# Mutating a minibinder against a bacterial RNA polymerase sigma factor

The target is a bacterial RNA polymerase sigma factor.

Target sequence: MKISSEAIRRDLAQYLSRLWRYGLVLSHQRDIADDLVQATCVRAIERAAQFEAGSRMDSWLFSILHSIWLNEVRAQQIRRGQGFVDIDMLTESGNCDDPIWTNDVMKRVARLPEAQRDTVFLVYVEELSYREAAKILNVPVGTVMSRLATARLTLAQDRALQPDSPSLKGESS

Starting binder: MELIKELRDFVIYLLKKFRDGDTSPFDFDPDELRRIARRFESYLRRLYKEMKRQPRDSDELEEIEREEEEFERELEEIL

Structure prediction before any mutation:
């Protein structure tokens, strides 16, 4: 059958690290990020026939991953009364002291409040448009813009508190 | 069955890249690639098990069993 499985397999593999980073941004836990990447790839392969020309694969994959994450968060909230998984664990900042983030920029992004962090990651790190980020995050474009503006203020305050001379490389200007 | 075959091919592709030391296209920690590949492995094994519990007919059961045997043989060649 000509489902283009080889094309999907090749393209999907090149996005693994970017998907993993987003899963880590959302969840703060390596094991959950691994699960999110695996589930995203399964869903993408399952829906490969529905992916059509003109669509951006990176935006599509991030949308799938985010949807899986939101479903997991909702499922944990429903099961909270049974005591199996604490919702606070899912919303906890996680292990930010872990050297998972080898990039200084990513370390600063990881410290942002969650909504700002997710938005900055999609727009500034992954270079998606405001509209693409809005679709992935399921918020209005105006919300994306306001989150980015707030994040820039937070990063500026962070830089003012650090004694080191190297600020964010000119992009904050 | 098409989904299973595509997932199998994807897992084999990843593991071959890892075996050959060609992890640069993935641009991240080889240990994380290995963990992700193992999660796919576990998923496929669960899927084979569930499909064998509820095959549509005996022909499908035979096909599932053949695909599972082929997957395990390919894994042994890589790992």
């Amino acid at each position: 059958m000509k489902i283009s499985s080889e094309a999907i397999r090749r393209d999907l593999a090149q996005y693994l690290s970017r998907l993993w980073r987003y899963g880590l941004v959302l969840s703060h836990q390596r094991d959950i990020a691994d699960d999110l990447v695996q589930a995203t790839c399964v869903r993408a392969i399952e829906r490969a026939a529905q992916f059509e020309a003109g669509s951006r694969m990176d935006s599509w994959l991030f949308s799938i991953l985010h949807s899986i994450w939101l479903n997991e968060v909702r499922a944990q909230q429903i099961r909270r009364g049974q005591g199996f998984v604490d919702i606070d664990m899912l919303t906890e900042s996680g292990n930010c002291d872990d050297p998972i983030w080898t990039n200084d920029v990513m370390k600063r992004v990881a410290r942002l409040p969650e909504a700002q962090r997710d938005t900055v990651f999609l727009v500034y790190v992954e270079e998606l448009s405001y509209r693409e980020a809005a679709k992935i995050l399921n918020v209005p474009v105006g919300t994306v813009m306001s989150r980015l503006a707030t994040a820039r203020l937070t990063l500026a305050q962070d830089r003012a508190l650090q004694p080191d001379s190297p600020s964010l490389k000119g992009e904050s200007s | 069955m098409e989904l299973i075959k595509e997932l199998r091919d994807f897992v084999i592709y990843l593991l071959k890249k890892f075996r050959d030391g060609d992890t640069s296209p993935f641009d991240f920690d080889p240990d994380e690639l290995r963990r992700i590949a193992r999660r796919f492995e576990s998923y496929l094994r669960r899927l084979y098990k569930e499909m064998k519990r509820q095959p549509r007919d005996s022909d499908e059961l035979e096909e599932i069993e053949r695909e599972e045997e082929e997957f395990e043989r390919e894994l042994e060649e890589i790992l």

All structures here are computed, and each mutation's effect is inferred from those predictions rather than measured.

## Step 1: F to Y at position 10

With F to Y at position 10, predicted binding is diminished. The binder's F10, on helix 1, sits among target R9, L12, C41 and I45, whereas the mutant has no reliable placement. This largely nonpolar pocket probably accommodates a hydroxyl poorly. The starting design remains the reference, our best so far.

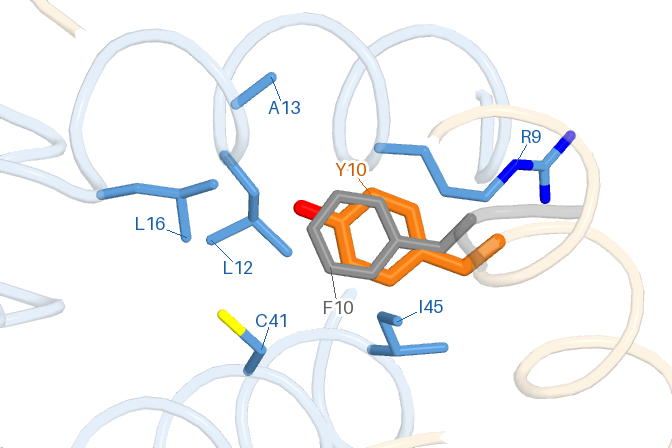
F to Y at position 10, old side chain gray and new orange, with target residues including L12, C41 and I45 in blue. The close-ups each come from a single predicted structure, whose polar contacts are dashed; the text counts only contacts that most of the models share.

## Step 2: E to Q at position 2, L to V at 3, F to M at 10, F to Y at 28

After these mutations, the binder is expected to bind more loosely. E2 has no steady contact, but L3 meets target I45 and E46, F10 fills its pocket, and F28 rests on target L16 and S17. The mutant's position is uncertain, and no single mutation can be blamed. The reference stands.

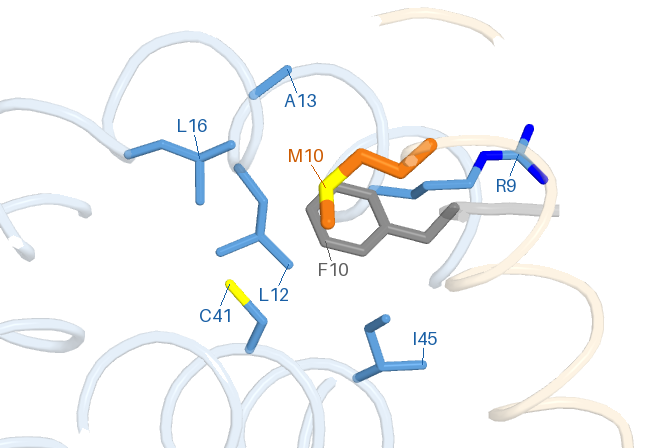
F to M at position 10, with target R9, L12, C41 and I45.

## Step 3: I to Y at position 36, R to H at 39

Following this pair, the binder is predicted to hold less tightly, so neither is kept. On helix 2, I36 touches target V37, while R39 forms salt bridges with target D31, D34 and D35. The mutant cannot be placed reliably, but a shorter, mostly neutral histidine seems a poor partner for that acidic patch.

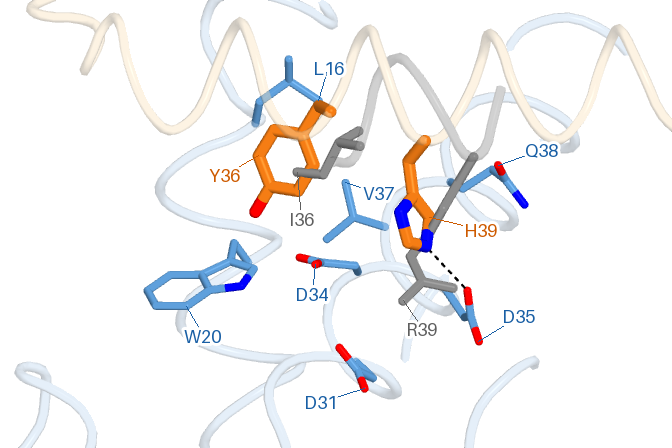
R to H at position 39 and I to Y at 36, with target D31, D34, D35 and V37.

## Step 4: F to L at position 40

When F to L at position 40 is applied, modelled binding strengthens. Leucine keeps the ring's contacts with target Q38 and C41 but gives up V42. Elsewhere, binder E6 gains a salt bridge to target R9, and binder Y43 loses target Q38. Perhaps the smaller side chain lets the helices seat more comfortably. This becomes the reference.

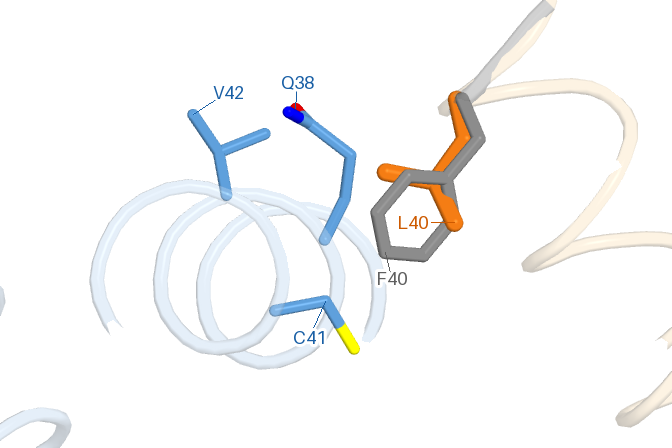
F to L at position 40, with target Q38, C41 and V42.

## Step 5: L to F at position 7

As for L to F at position 7, predicted binding suffers badly. L7 lies against target V42, and with phenylalanine no convincing arrangement emerges. The rigid ring may be the wrong shape for this space, and the reference keeps its leucine.

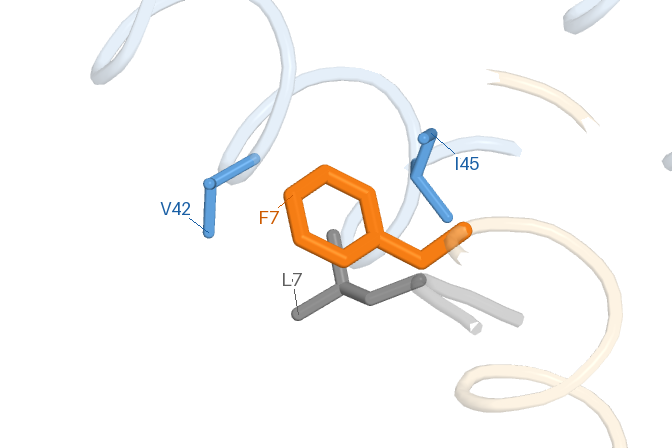
L to F at position 7, with target V42 and I45.

## Step 6: F to M at position 28

With F to M at position 28, computed binding is enhanced. In the reference, this loop residue touches only target S17. Methionine reaches target L16 and W20 too, plausibly because its flexible chain follows the surface. The backbone of binder D27 gains a hydrogen bond to target S17, although binder E6 loses its salt bridge. M28 is carried forward.

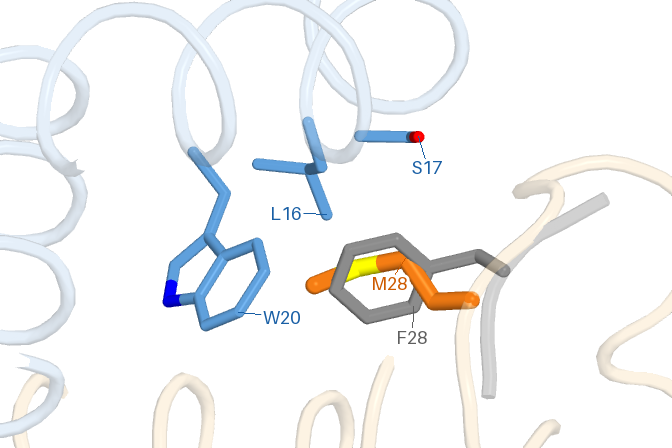
F to M at position 28, with target L16, S17 and W20.

## Step 7: D to Q at position 9, F to S at 26, R to H at 39, Y to P at 43

After these mutations, we expect much looser binding and keep the reference. There, D9 grazes target R9, F26 covers target A13, R39 pairs with the acidic patch, and Y43 meets target V42. The mutant has no dependable placement. Lost charge, lost packing and a proline within helix 2 could all contribute.

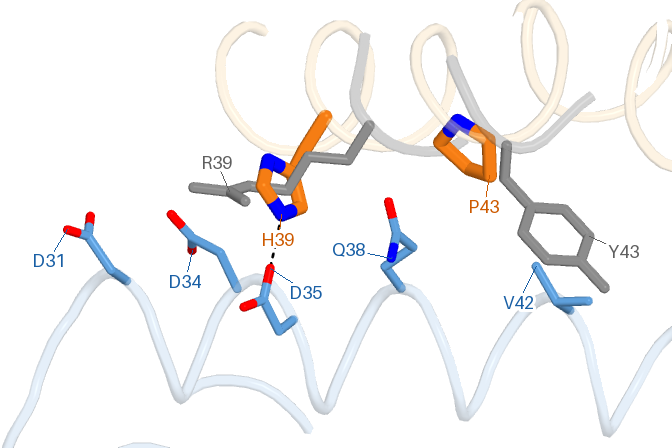
R to H at position 39 and Y to P at 43, with target D31, D34, D35 and V42.

## Step 8: E to L at position 6, D to E at 9, E to S at 32, I to K at 36

Following this set, the binder is predicted to hold far less tightly. In the reference, which stays, E6 touches target S5 and I45, D9 brushes target R9, E32 meets target W20, and I36 lies on target D34 and V37. Lysine may be ill suited to covering that valine, but the mutant's geometry is too uncertain to tell.

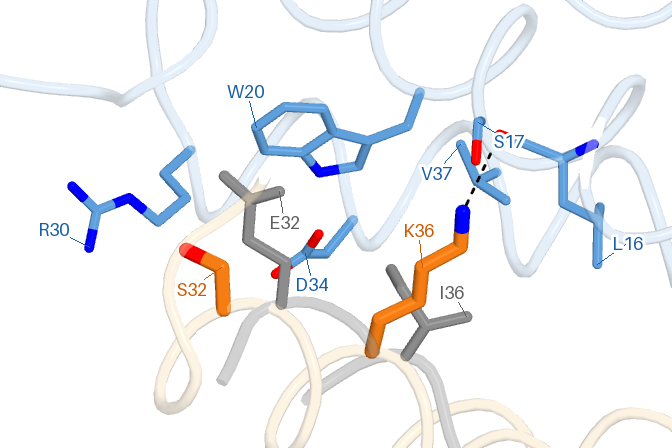
I to K at position 36 and E to S at 32, with target W20, D34 and V37.

## Step 9: R to A at position 35, R to H at 39, L to R at 40, Y to K at 43

When these are applied, modelled binding weakens sharply, and none is kept. Both arginines that pair with the target's aspartates disappear, while charges replace the side chains covering target Q38, C41 and V42. Either change could explain why no clear bound arrangement emerges.

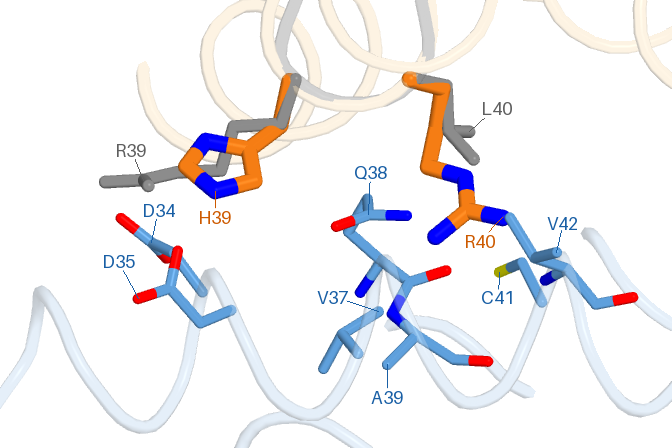
R to H at position 39 and L to R at 40, overlaid on the reference's pose, with target D34, D35, Q38 and C41.

## Step 10: L to M at position 3, F to Q at 10, Y to E at 13, R to P at 39

For this combination, predicted binding suffers greatly, leaving the reference unchanged. Y13 only skims target R9, R10 and A13, but L3, F10 and R39 all make firm contacts. Without a trustworthy mutant complex, the likeliest suspects are a polar amide in the F10 pocket and a proline that removes salt bridges and may disrupt helix 2.

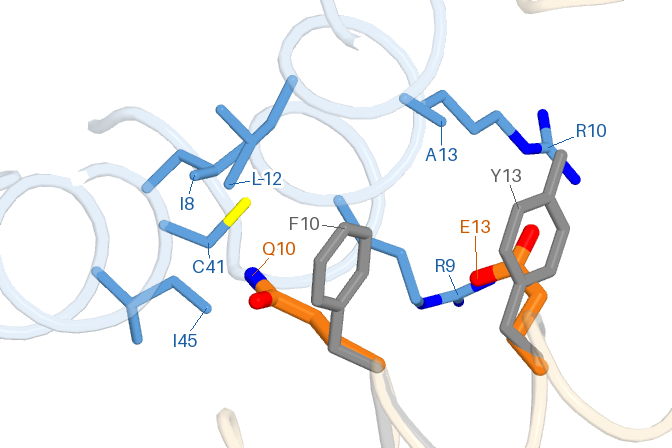
F to Q at position 10 and Y to E at 13, overlaid on the reference's pose, with target R9, L12, A13 and C41.

## Step 11: L to F at position 3, D to T at 29

In this double mutant, computed binding is enhanced. F3 retains target I45 and E46 and adds V42, which binder L7 relinquishes. Binder E6 loses target I45, and binder D27 trades its hydrogen bond to target S17 for a salt bridge with target R21. Position 29 has no steady contact either way, so the broader ring is the likelier cause, though an effect through the loop is possible. Both mutations enter the reference.

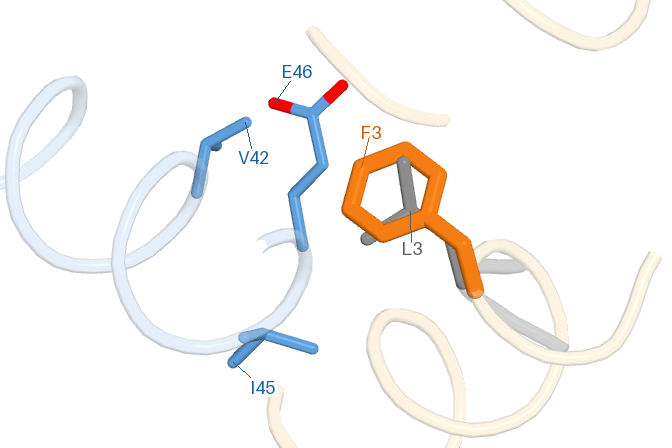
L to F at position 3, with target V42, I45 and E46.

## Step 12: L to V at position 7, R to L at 35

After this pair, the binder is expected to bind far more loosely. L7 now only grazes target V42 and I45, and valine does settle against the latter. L35, however, loses the arginine's salt bridge to target D34 and finds no replacement, which suggests that the charge matters. Neither mutation is retained.

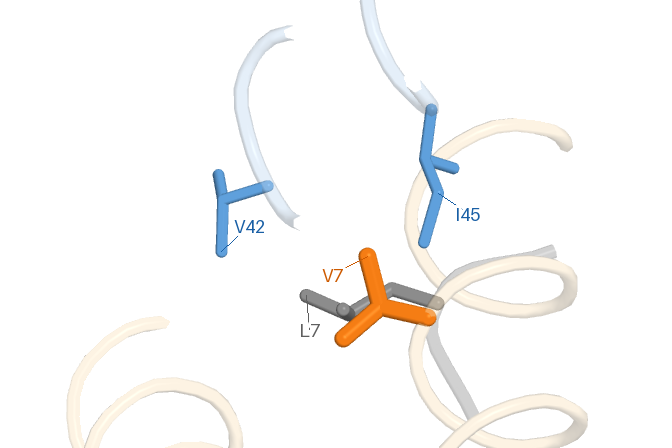
L to V at position 7, with target V42 and I45.

## Step 13: R to A at position 39, Y to R at 43

Following these two, the predicted hold is much weaker. A39 still touches target Q38 but cannot form salt bridges with target D34 and D35. R43 keeps target V42 and adds Q38, while binder L7 and F26 gain target V42 and L16, respectively. The added packing apparently cannot replace the lost ion pairs, and the reference stays.

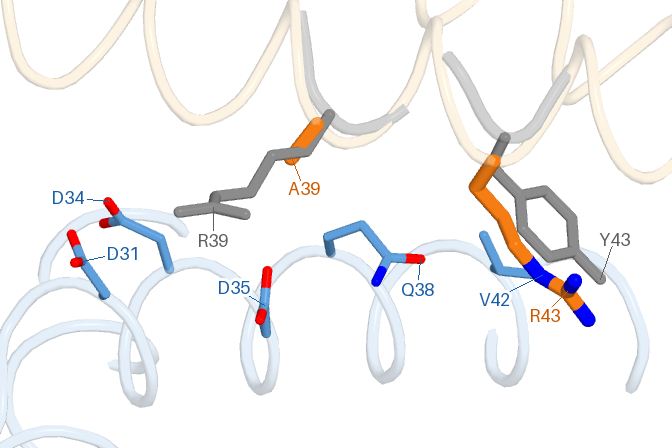
R to A at position 39 and Y to R at 43, with target D34, D35, Q38 and V42.

## Step 14: Y to F at position 13, F to L at 18, F to L at 26, D to G at 27

When these four are applied, modelled binding strengthens. F13 rests on target A13, which tyrosine only brushed. L26 keeps target A13 and adds Q14, and the backbone hydrogen bond to target S17 passes from binder position 26 to G27, while the salt bridge to target R21 is lost. Position 18 still makes no steady contact, and binder R35 now touches the like-charged target R30. Glycine may help the loop settle, but no mutation is isolated. All four are carried forward.

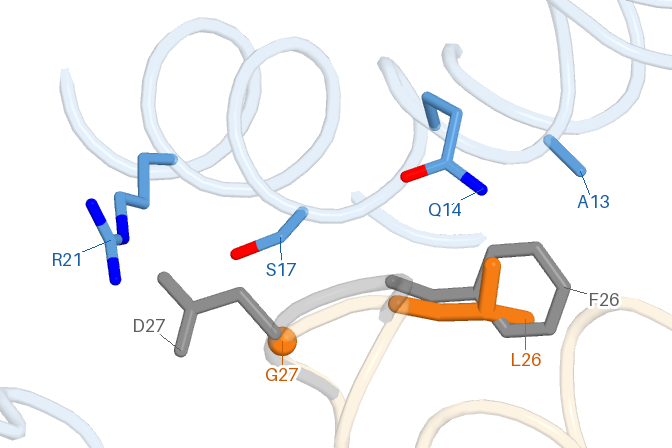
F to L at position 26 and D to G at 27, with target A13, Q14, S17 and R21.

## Step 15: F to D at position 10, L to Y at 40

With this pair, predicted binding suffers severely, so the reference stands. F10 and L40 both touch target C41, and the mutant cannot be positioned with confidence. Burying a carboxylate in the F10 pocket is probably costly, and tyrosine restores bulk where leucine outperformed phenylalanine.

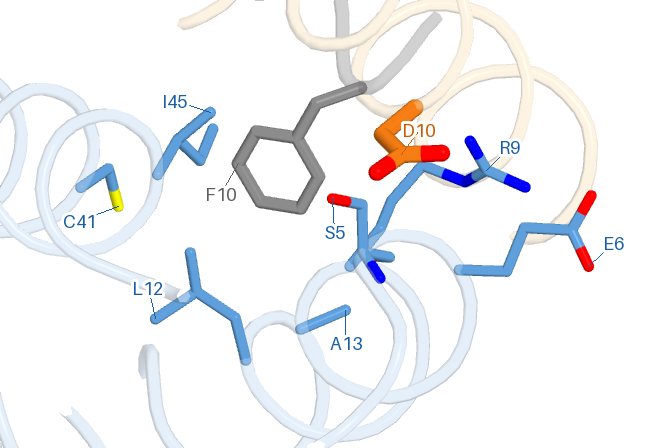
F to D at position 10, overlaid on the reference's pose, with target R9, L12, C41 and I45.

## The final design and what this target wants

The best design is that of step 14, which includes the mutations of steps 4, 6 and 11 and is predicted to bind far better than the start.

Final binder: MEFIKELRDFVIFLLKKLRDGDTSPLGMTPDELRRIARRLESYLRRLYKEMKRQPRDSDELEEIEREEEEFERELEEIL

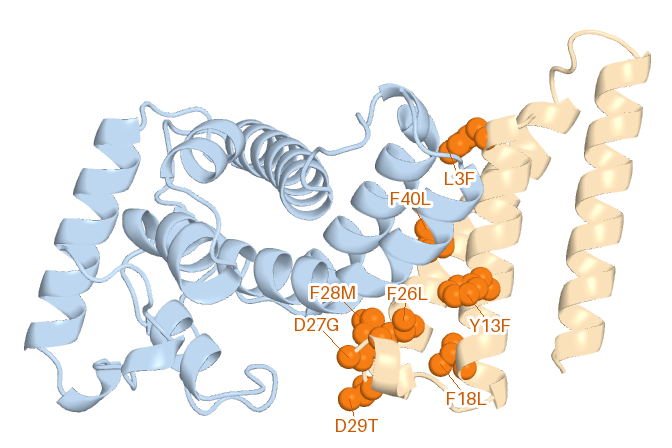
The final complex, target pale blue and binder pale orange, with side chains that differ from the start as orange spheres.

The predictions favor nonpolar cover over target L12, C41, V42 and I45, supplied by phenylalanines at binder positions 3 and 10 and leucine at 40, with I36 and Y43 alongside. They favor keeping arginines at binder positions 35 and 39, facing target D34 and D35. Along target A13 to S17, they prefer methionine at binder position 28 and, as a group, F13, L26 and G27, the last offering a backbone hydrogen bond.

They disfavor tyrosine at binder position 10 and phenylalanine at 7 or 40. Judging only from combined mutations, they also argue against polar residues at 10, losing either arginine, new charges at 36, 40 or 43, and proline in helix 2.